User: The target is a sulfurtransferase from Pseudomonadota.

Target sequence: MKRDEEGYLVNPEDWTKEIAIELAKEEQLELNDECWIVIDFIRDYYSKRKIVVDIRHVVKHLVNELDYDKKQARNQIFKLFPYGYVKQACKIAGMKRPRGWSSG

Starting nanobody, numbered sequentially along the chain: EVQLLESGGGEVQPGGSLRLSCAASGFTVSKHAISWYRQAPGKQREWVSVILKRGSTQYAESVKGRFTISRDNAKNTLYLQMSSLRAEDTAVYYCAKLDPSVGPGSYYWGQGTLVTVKP

Folding the sequences together gives this model.
Amino acid sequence: MKRDEEGYLVNPEDWTKEIAIELAKEEQLELNDECWIVIDFIRDYYSKRKIVVDIRHVVKHLVNELDYDKKQARNQIFKLFPYGYVKQACKIAGMKRPRGWSSG
Amino acid sequence: EVQLLESGGGEVQPGGSLRLSCAASGFTVSKHAISWYRQAPGKQREWVSVILKRGSTQYAESVKGRFTISRDNAKNTLYLQMSSLRAEDTAVYYCAKLDPSVGPGSYYWGQGTLVTVKP
């Protein structure tokens, strides 16, 4: 598969769960059940809307589906992906590298 | 007083089927995410499946297509239907519920039920 200079997949359609495990190994992460809940939500959102889901929607998903409140869900995302939602969760989920959304 | 009691384990031939049950008390199974985990001899406990509060399900890749998680709200019971069993499925199986009082990622565990797949 093709990856850009920062290691993101160029084509999200090339993604497999095996690729996600390999990307996670590069980050020294093992993907537990809550990692997969996040990753699958990112992939499902992308498949339906063709955009990369914002972290606030992931927080809402975890609150709706797990026994967390908003603060707990947000804290859990950063515990699962300590170097950042975009740099780890979205990248491992096979999303393209985001372009400067907040140019200012 | 959250309690989880697994049952239905046993010895089965390769390719066989078993249904595990997890009787829950102290909470309503339909209002919480509940998971199955397993631990093979000499290995770390690994996640198998989850049913989320709104009913969607997820599976570890190693069991996808062979195992089905479900719940019976009238009996307050979680199930794991296992089919096409293989030797690597031999493990003690646990059901688990999040315990947010201890902190994120903490779980209540049952005592486990042993599944042995032998020729």
């Amino acid at each position: 598969m093709k990856r850009d200079e920062e290691g993101y997949l160029v084509n999200p359609e090339d993604w497999t769960k095996e690729i996600a495990i390999e990307l996670a190994k590069e980050e020294q992460l093992e993907l537990n059940d809550e990692c997969w809940i996040v990753i699958d939500f990112i992939r499902d959102y992308y498949s339906k809307r063709k955009i990369v889901v914002d972290i606030r929607h992931v927080v809402k998903h975890l609150v709706n589906e797990l026994d967390y409140d908003k603060k707990q869900a947000r804290n859990q995302i950063f515990k699962l992906f300590p170097y950042g939602y975009v740099k780890q969760a979205c990248k491992i989920a096979g999303m393209k590298r985001p372009r400067g959304w907040s140019s200012g | 007083e959250v309690q989880l009691l697994e049952s239905g384990g046993g010895e089965v031939q390769p390719g066989g089927s078993l249904r595990l049950s997890c009787a829950a008390s102290g909470f309503t199974v339909s209002k919480h995410a509940i998971s199955w985990y397993r631990q093979a001899p000499g290995k770390q406990r690994e996640w198998v499946s989850v049913i989320l509060k709104r009913g969607s399900t997820q599976y570890a890749e190693s069991v996808k297509g062979r195992f089905t998680i479900s719940r019976d709200n009238a009996k307050n019971t979680l199930y794991l239907q296992m089919s096409s069993l293989r030797a690597e499925d031999t493990a003690v199986y646990y059901c688990a519920k999040l315990d947010p009082s201890v902190g994120p990622g903490s779980y209540y565990w049952g005592q486990g039920t042993l599944v042995t797949v032998k020729p």

Model: All structures and outcomes here come from comparing computed models, not from measurements.

User: What does the binder swap P100→L/Y107→F do?

Model: In CDR3, P100 rests against target D67, and Y107 hydrogen-bonds to target D33. This candidate is predicted to bind far worse. It has no reliable pose to inspect, but phenylalanine lacks the hydroxyl for that hydrogen bond, which may contribute.

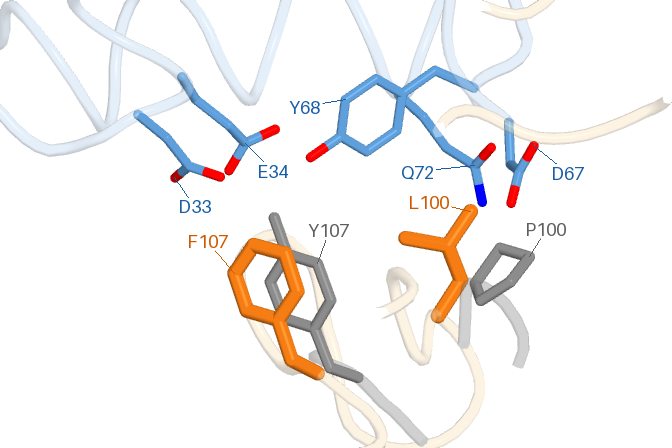
P100→L/Y107→F near target D33 and D67, with old side chains gray, new ones orange and target residues blue. Only one of the repeated predictions is pictured each time, with dashes for its possible hydrogen bonds; a bond that most other predictions lack is treated as absent in the text.

User: What about P100→A/G105→L?

Model: P100 touches target D67, while the backbone of G105 hydrogen-bonds to target Y68. Predicted binding is much worse, with no dependable placement. Proline and glycine both have unusual backbone preferences, so replacing them may distort CDR3.

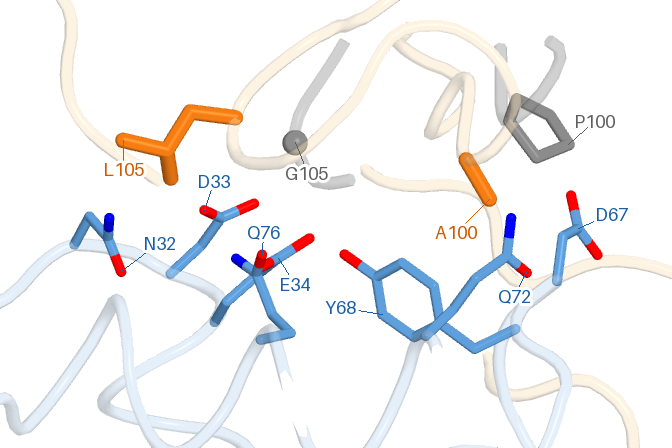
P100→A/G105→L near target D67 and Y68.

User: And A33→K/L52→H/L98→Y?

Model: Binder A33 in CDR1 grazes target E65 and L66, L52 in CDR2 contacts target I37 and E65, and L98 in CDR3 meets target L66 and Y68. The candidate is expected to bind far worse. Its position is uncertain, though three larger, more polar side chains may suit this partly hydrophobic patch poorly.

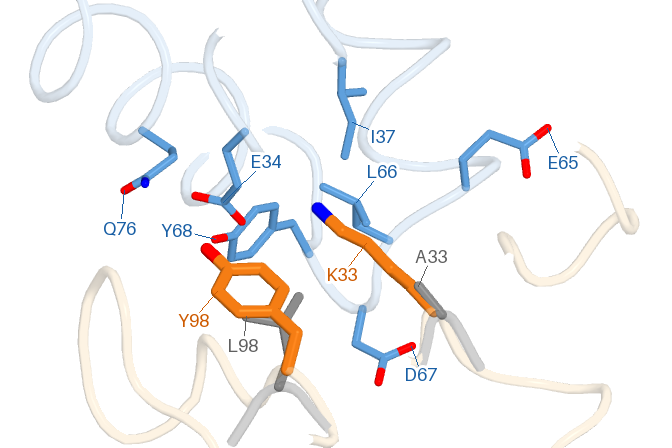
A33→K/L98→Y overlaid on the earlier pose, near target E65, L66 and Y68.

User: What does P100→L do alone?

Model: With only the proline against target D67 replaced, the nanobody is predicted to bind worse. Leucine touches both D67 and Y68 on the target, so the cost may lie in lost loop rigidity. The drop is smaller than with P100→L/Y107→F, suggesting that Y107→F adds harm in that pair.

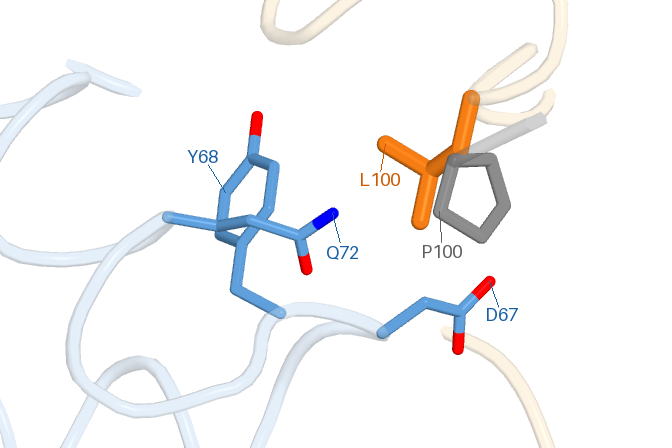
P100→L beside target D67, Y68 and Q72.

User: How does H32→Y/Q58→K/Y59→E fare?

Model: H32 in CDR1 hydrogen-bonds to target D67. In CDR2, Q58 skims target W36, I37 and D40, and Y59 brushes target K17. Predicted binding is about the same, so the starting sequence remains the working design. K58 gains a salt bridge to target D40 while Y32 loses the hydrogen bond, and these effects may cancel.

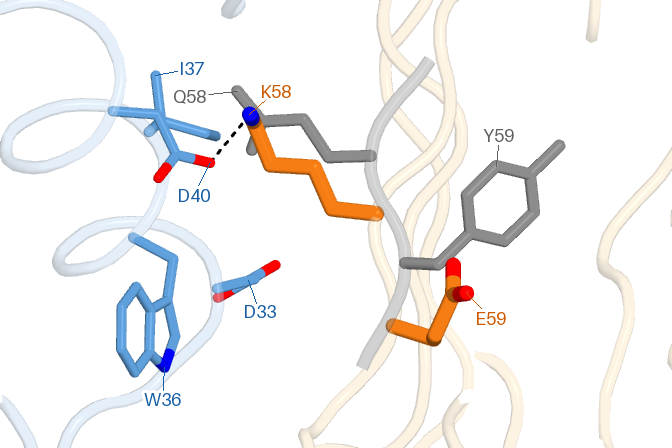
Q58→K/Y59→E near target W36, I37 and D40.

User: What happens with T57→I/D99→N/Y107→R?

Model: T57 in CDR2 and D99 in CDR3 make no lasting target contact, and Y107 hydrogen-bonds to target D33. This candidate is predicted to bind better and becomes the working design. R107 forms salt bridges with target D33 and E34, and the backbone of binder P104 gains a hydrogen bond to target K79. I57 and N99 still have no steady partner. Matching the acidic pair with a positive charge is a plausible reason, though no swap is isolated.

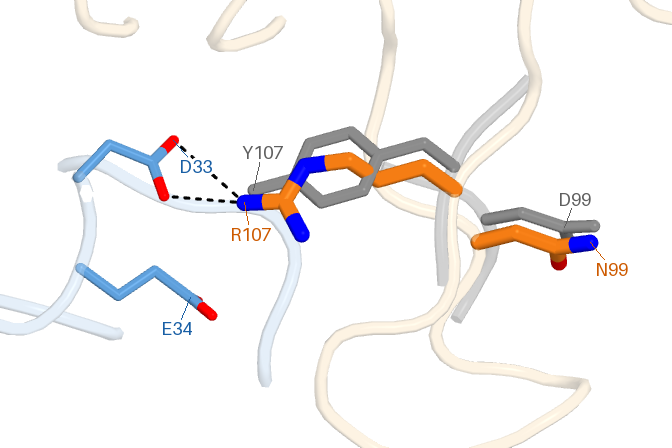
D99→N/Y107→R with target D33 and E34.

User: And A33→H/L98→R?

Model: Binder A33 lightly touches target E65 and L66, and L98 lies against target L66 and Y68. The pair makes predicted binding worse. H33 reaches target I37, and R98 forms a salt bridge to target E34 and a hydrogen bond to target Y68. However, the pose shifts and binder H32 loses target D67, which may outweigh those gains.

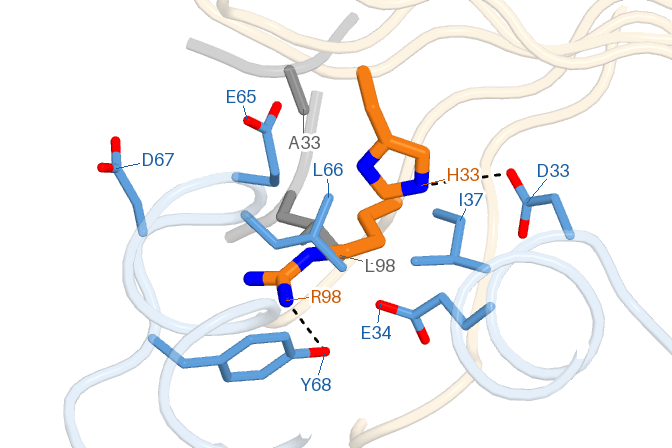
A33→H/L98→R near target E34, I37 and Y68.

User: What about R54→H?

Model: R54 in CDR2 hydrogen-bonds to target N64 and, through its backbone, to target E65. Modelled binding is essentially unchanged, and the swap is not kept. Histidine still bonds to both residues, which suggests that arginine's length and charge are dispensable here.

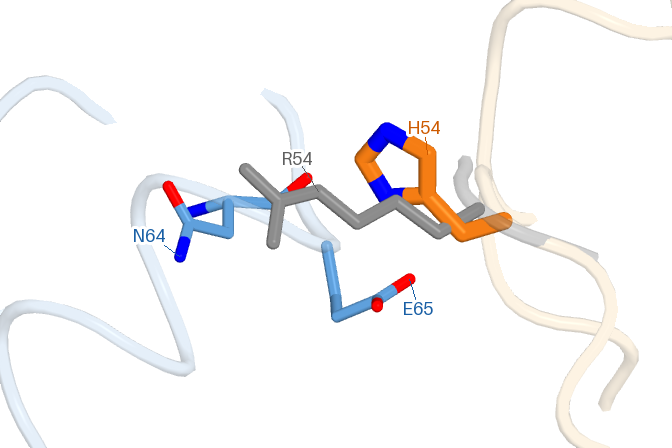
R54→H beside target N64 and E65.

User: What does A33→L do?

Model: The binder's alanine only just reaches target E65 and L66. With leucine, the candidate is expected to bind worse. L33 presses against target I37 and L66, but binder K53 loses hydrogen bonds to target V63 and E65 and its contact with L66. Extra bulk here seems to disturb the neighboring CDR2.

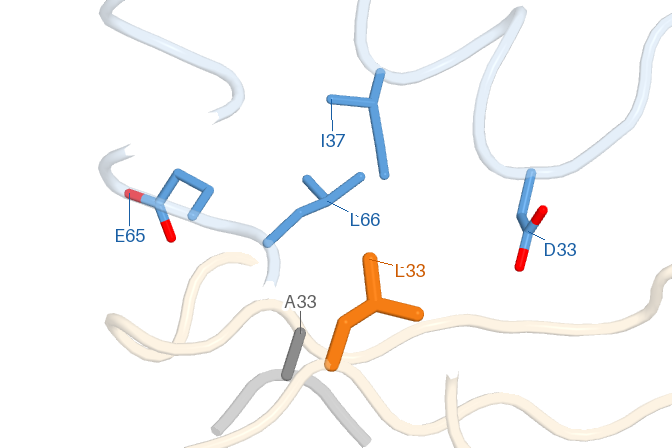
A33→L near target I37, E65 and L66.

User: How about H32→R/S35→K?

Model: In CDR1, H32 hydrogen-bonds to target D67, and S35 grazes target D33. The prediction is for far worse binding. R32 forms a salt bridge with target D67, as K35 does with target D33 and E34. Yet in the binder's framework, Y37 loses its hydrogen bond to target D33 and W47 loses target W36. Lysine may crowd a site that the framework already serves.

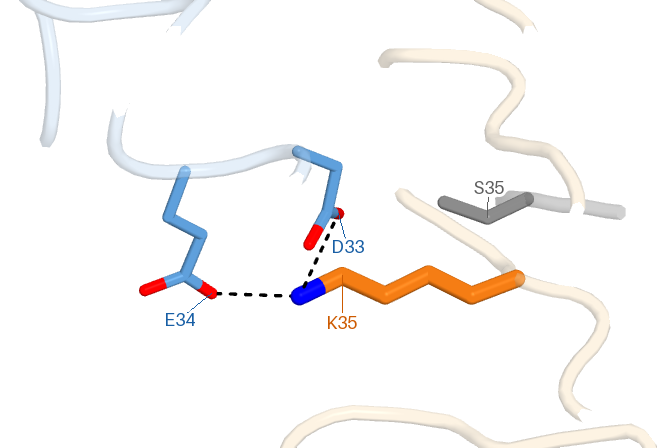
S35→K beside target D33 and E34.

User: And A33→Y/L98→W?

Model: Binder A33 sits at the edge of target E65 and L66, while L98 contacts target L66 and Y68. This candidate is predicted to bind much worse. No trustworthy pose emerges, perhaps because two large rings cannot fit around target L66.

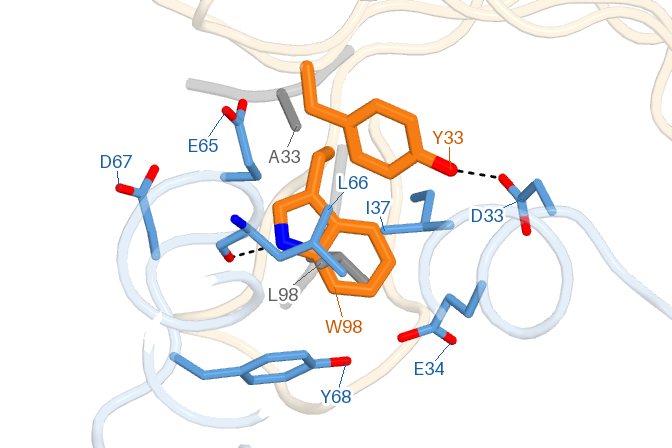
A33→Y/L98→W near target E65, L66 and Y68.

User: What comes of Q58→L?

Model: In the working design, Q58 lies against target I37. The leucine version is predicted to bind better and is carried forward. L58 contacts target I37 and D40, and binder V50 now also meets I37. A nonpolar side chain probably covers this hydrophobic spot on the target helix more effectively.

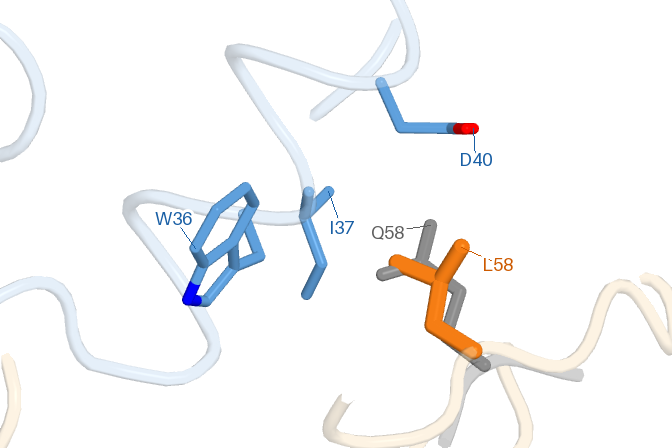
Q58→L beside target W36, I37 and D40.

User: What about L52→H/L58→V?

Model: Both leucines touch target I37, with L52 also meeting target E65 and L58 target D40. Computed binding is far worse, and the binder cannot be placed with confidence. A polar ring and a shorter side chain may leave I37 poorly covered.

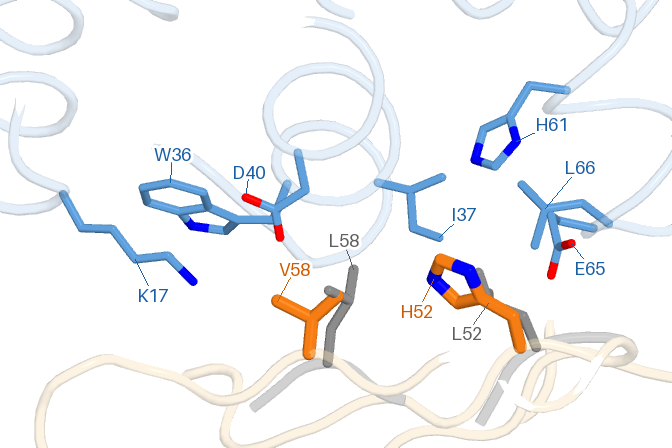
L52→H/L58→V near target I37, D40 and E65.

User: And L52→F/K53→N?

Model: L52 contacts target I37 and E65, while K53 hydrogen-bonds to target E65 and the backbone of target V63 and L66. The candidate is expected to bind far worse. F52 keeps its partners and adds target L66, but N53 trades the lysine's network for a bond to the backbone of target N64. Binder R54 also loses its backbone bond to target E65. The lost network may be responsible, though the ring's bulk could matter too.

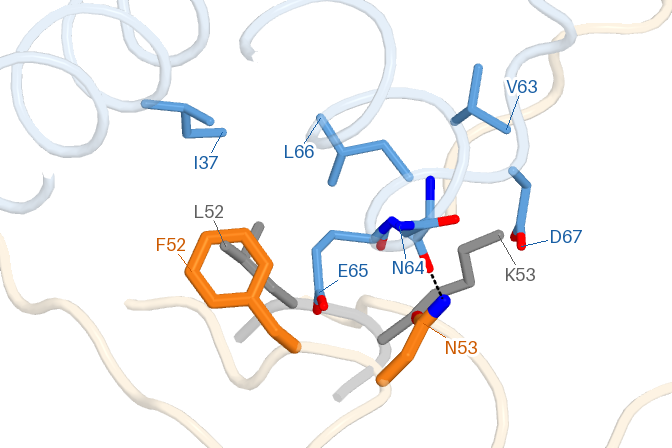
L52→F/K53→N near target I37, N64, E65 and L66.

User: How does H32→N/P100→R fare?

Model: H32 hydrogen-bonds to target D67, and P100 rests on target D67 and Y68. Together the swaps worsen predicted binding. R100 bonds to the backbone of D67, but N32 hardly reaches that residue, and binder K53 loses bonds to the target backbone at E65 and L66. A shorter side chain at 32 and a looser CDR3 could both contribute.

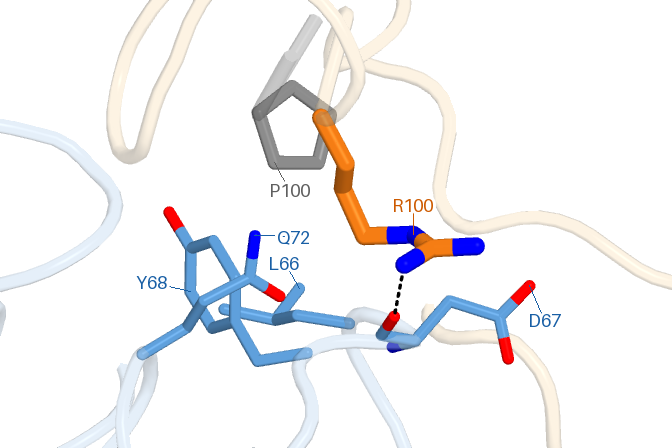
P100→R beside target D67 and Y68.

User: What happens with L58→Q/N99→D/R107→Y?

Model: L58 touches target I37 and D40, N99 has no steady partner, and R107 pairs with target D33 and E34. Restoring these starting residues is predicted to make binding far worse. Q58 hydrogen-bonds to target I37 and D40, D99 stays unengaged, and Y107 only brushes the acidic pair. This supports a role for the salt bridges and nonpolar packing, without separating them.

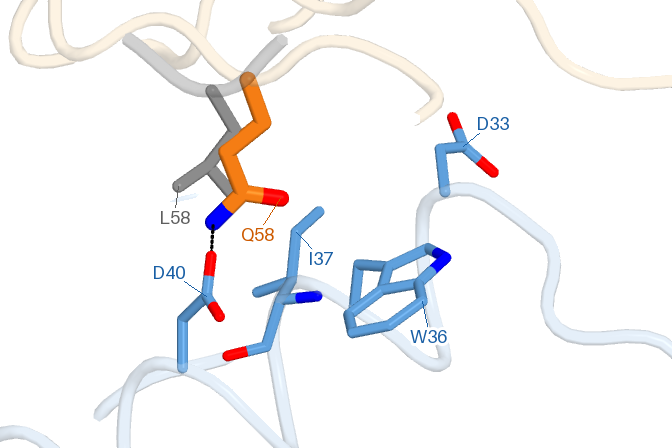
L58→Q beside target W36, I37 and D40.

User: And R54→S/L98→P?

Model: R54 bonds to target N64 and E65, and L98 leans on target L66 and Y68. This candidate is predicted to bind better and becomes the working design. S54 hydrogen-bonds to target E65 through both backbone and side chain, while P98 only grazes target L66. Binder K53 gains a salt bridge to target D67, and P100 a backbone bond to target Q72, although some packing is lost elsewhere. Serine may fit E65 more neatly and proline may stiffen CDR3, but either could account for the gain.

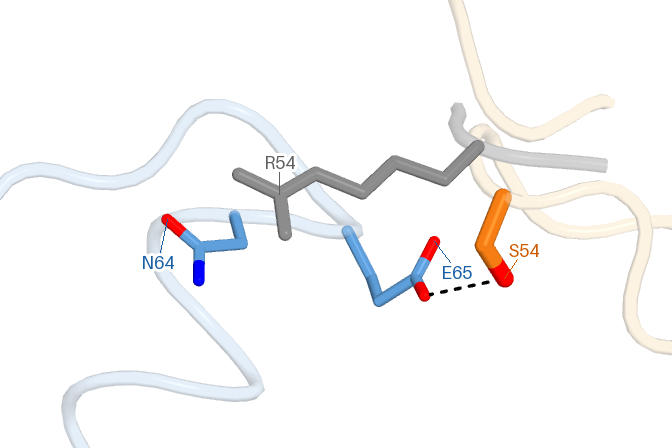
R54→S beside target N64 and E65.

User: What does I34→L do?

Model: Binder I34 in CDR1 has no persistent target contact. Predicted binding stays about level, so the working design keeps isoleucine. Leucine makes no steady contact either, which probably explains why this conservative swap matters little.

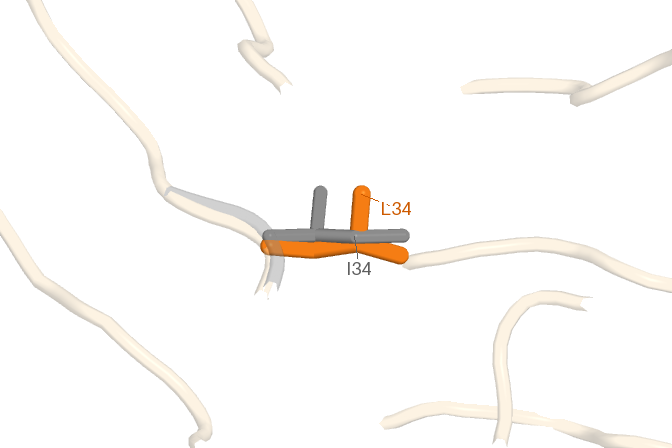
I34→L, with no target residue close enough to be drawn.

User: Which design is best overall, and what does this target want from a binder?

Model: The best carries R54→S/T57→I/Q58→L/L98→P/D99→N/Y107→R. It is predicted to bind far better than the start, with a confidently modelled interface.

Final sequence: EVQLLESGGGEVQPGGSLRLSCAASGFTVSKHAISWYRQAPGKQREWVSVILKSGSILYAESVKGRFTISRDNAKNTLYLQMSSLRAEDTAVYYCAKPNPSVGPGSRYWGQGTLVTVKP

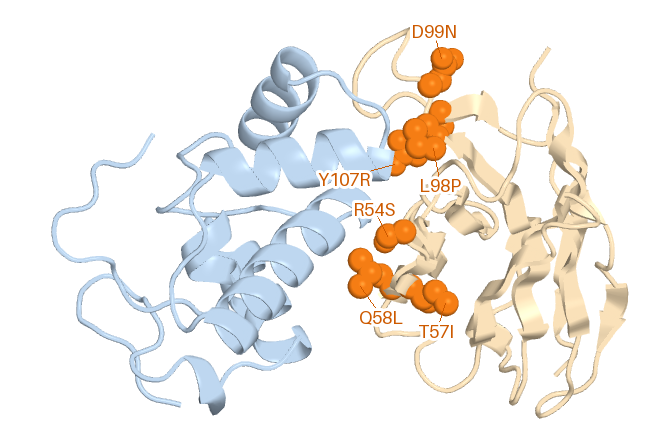
The final complex, with the target pale blue, the binder pale orange and side chains that differ from the start as orange spheres.

The predictions favor arginine at binder position 107, facing target D33 and E34, and leucines at 52 and 58 around target I37. Along the target's E65 to Y68 stretch, they favor polar partners: H32 and K53 for target D67, a hydrogen-bonding residue such as serine at 54 for target E65, and the G105 backbone for target Y68. Binder P100 and P104 add packing around Y68, while framework Y37 and W47 hold target D33 and W36.

They disfavor enlarging binder A33 or replacing P100. Candidates that alter L52, K53 or G105, or put lysine at 35, also fare poorly, though those swaps appear only in combinations. Above all, the predictions favor new contacts that preserve the existing fit, since even extra salt bridges can accompany worse modelled binding when neighboring hydrogen bonds are lost.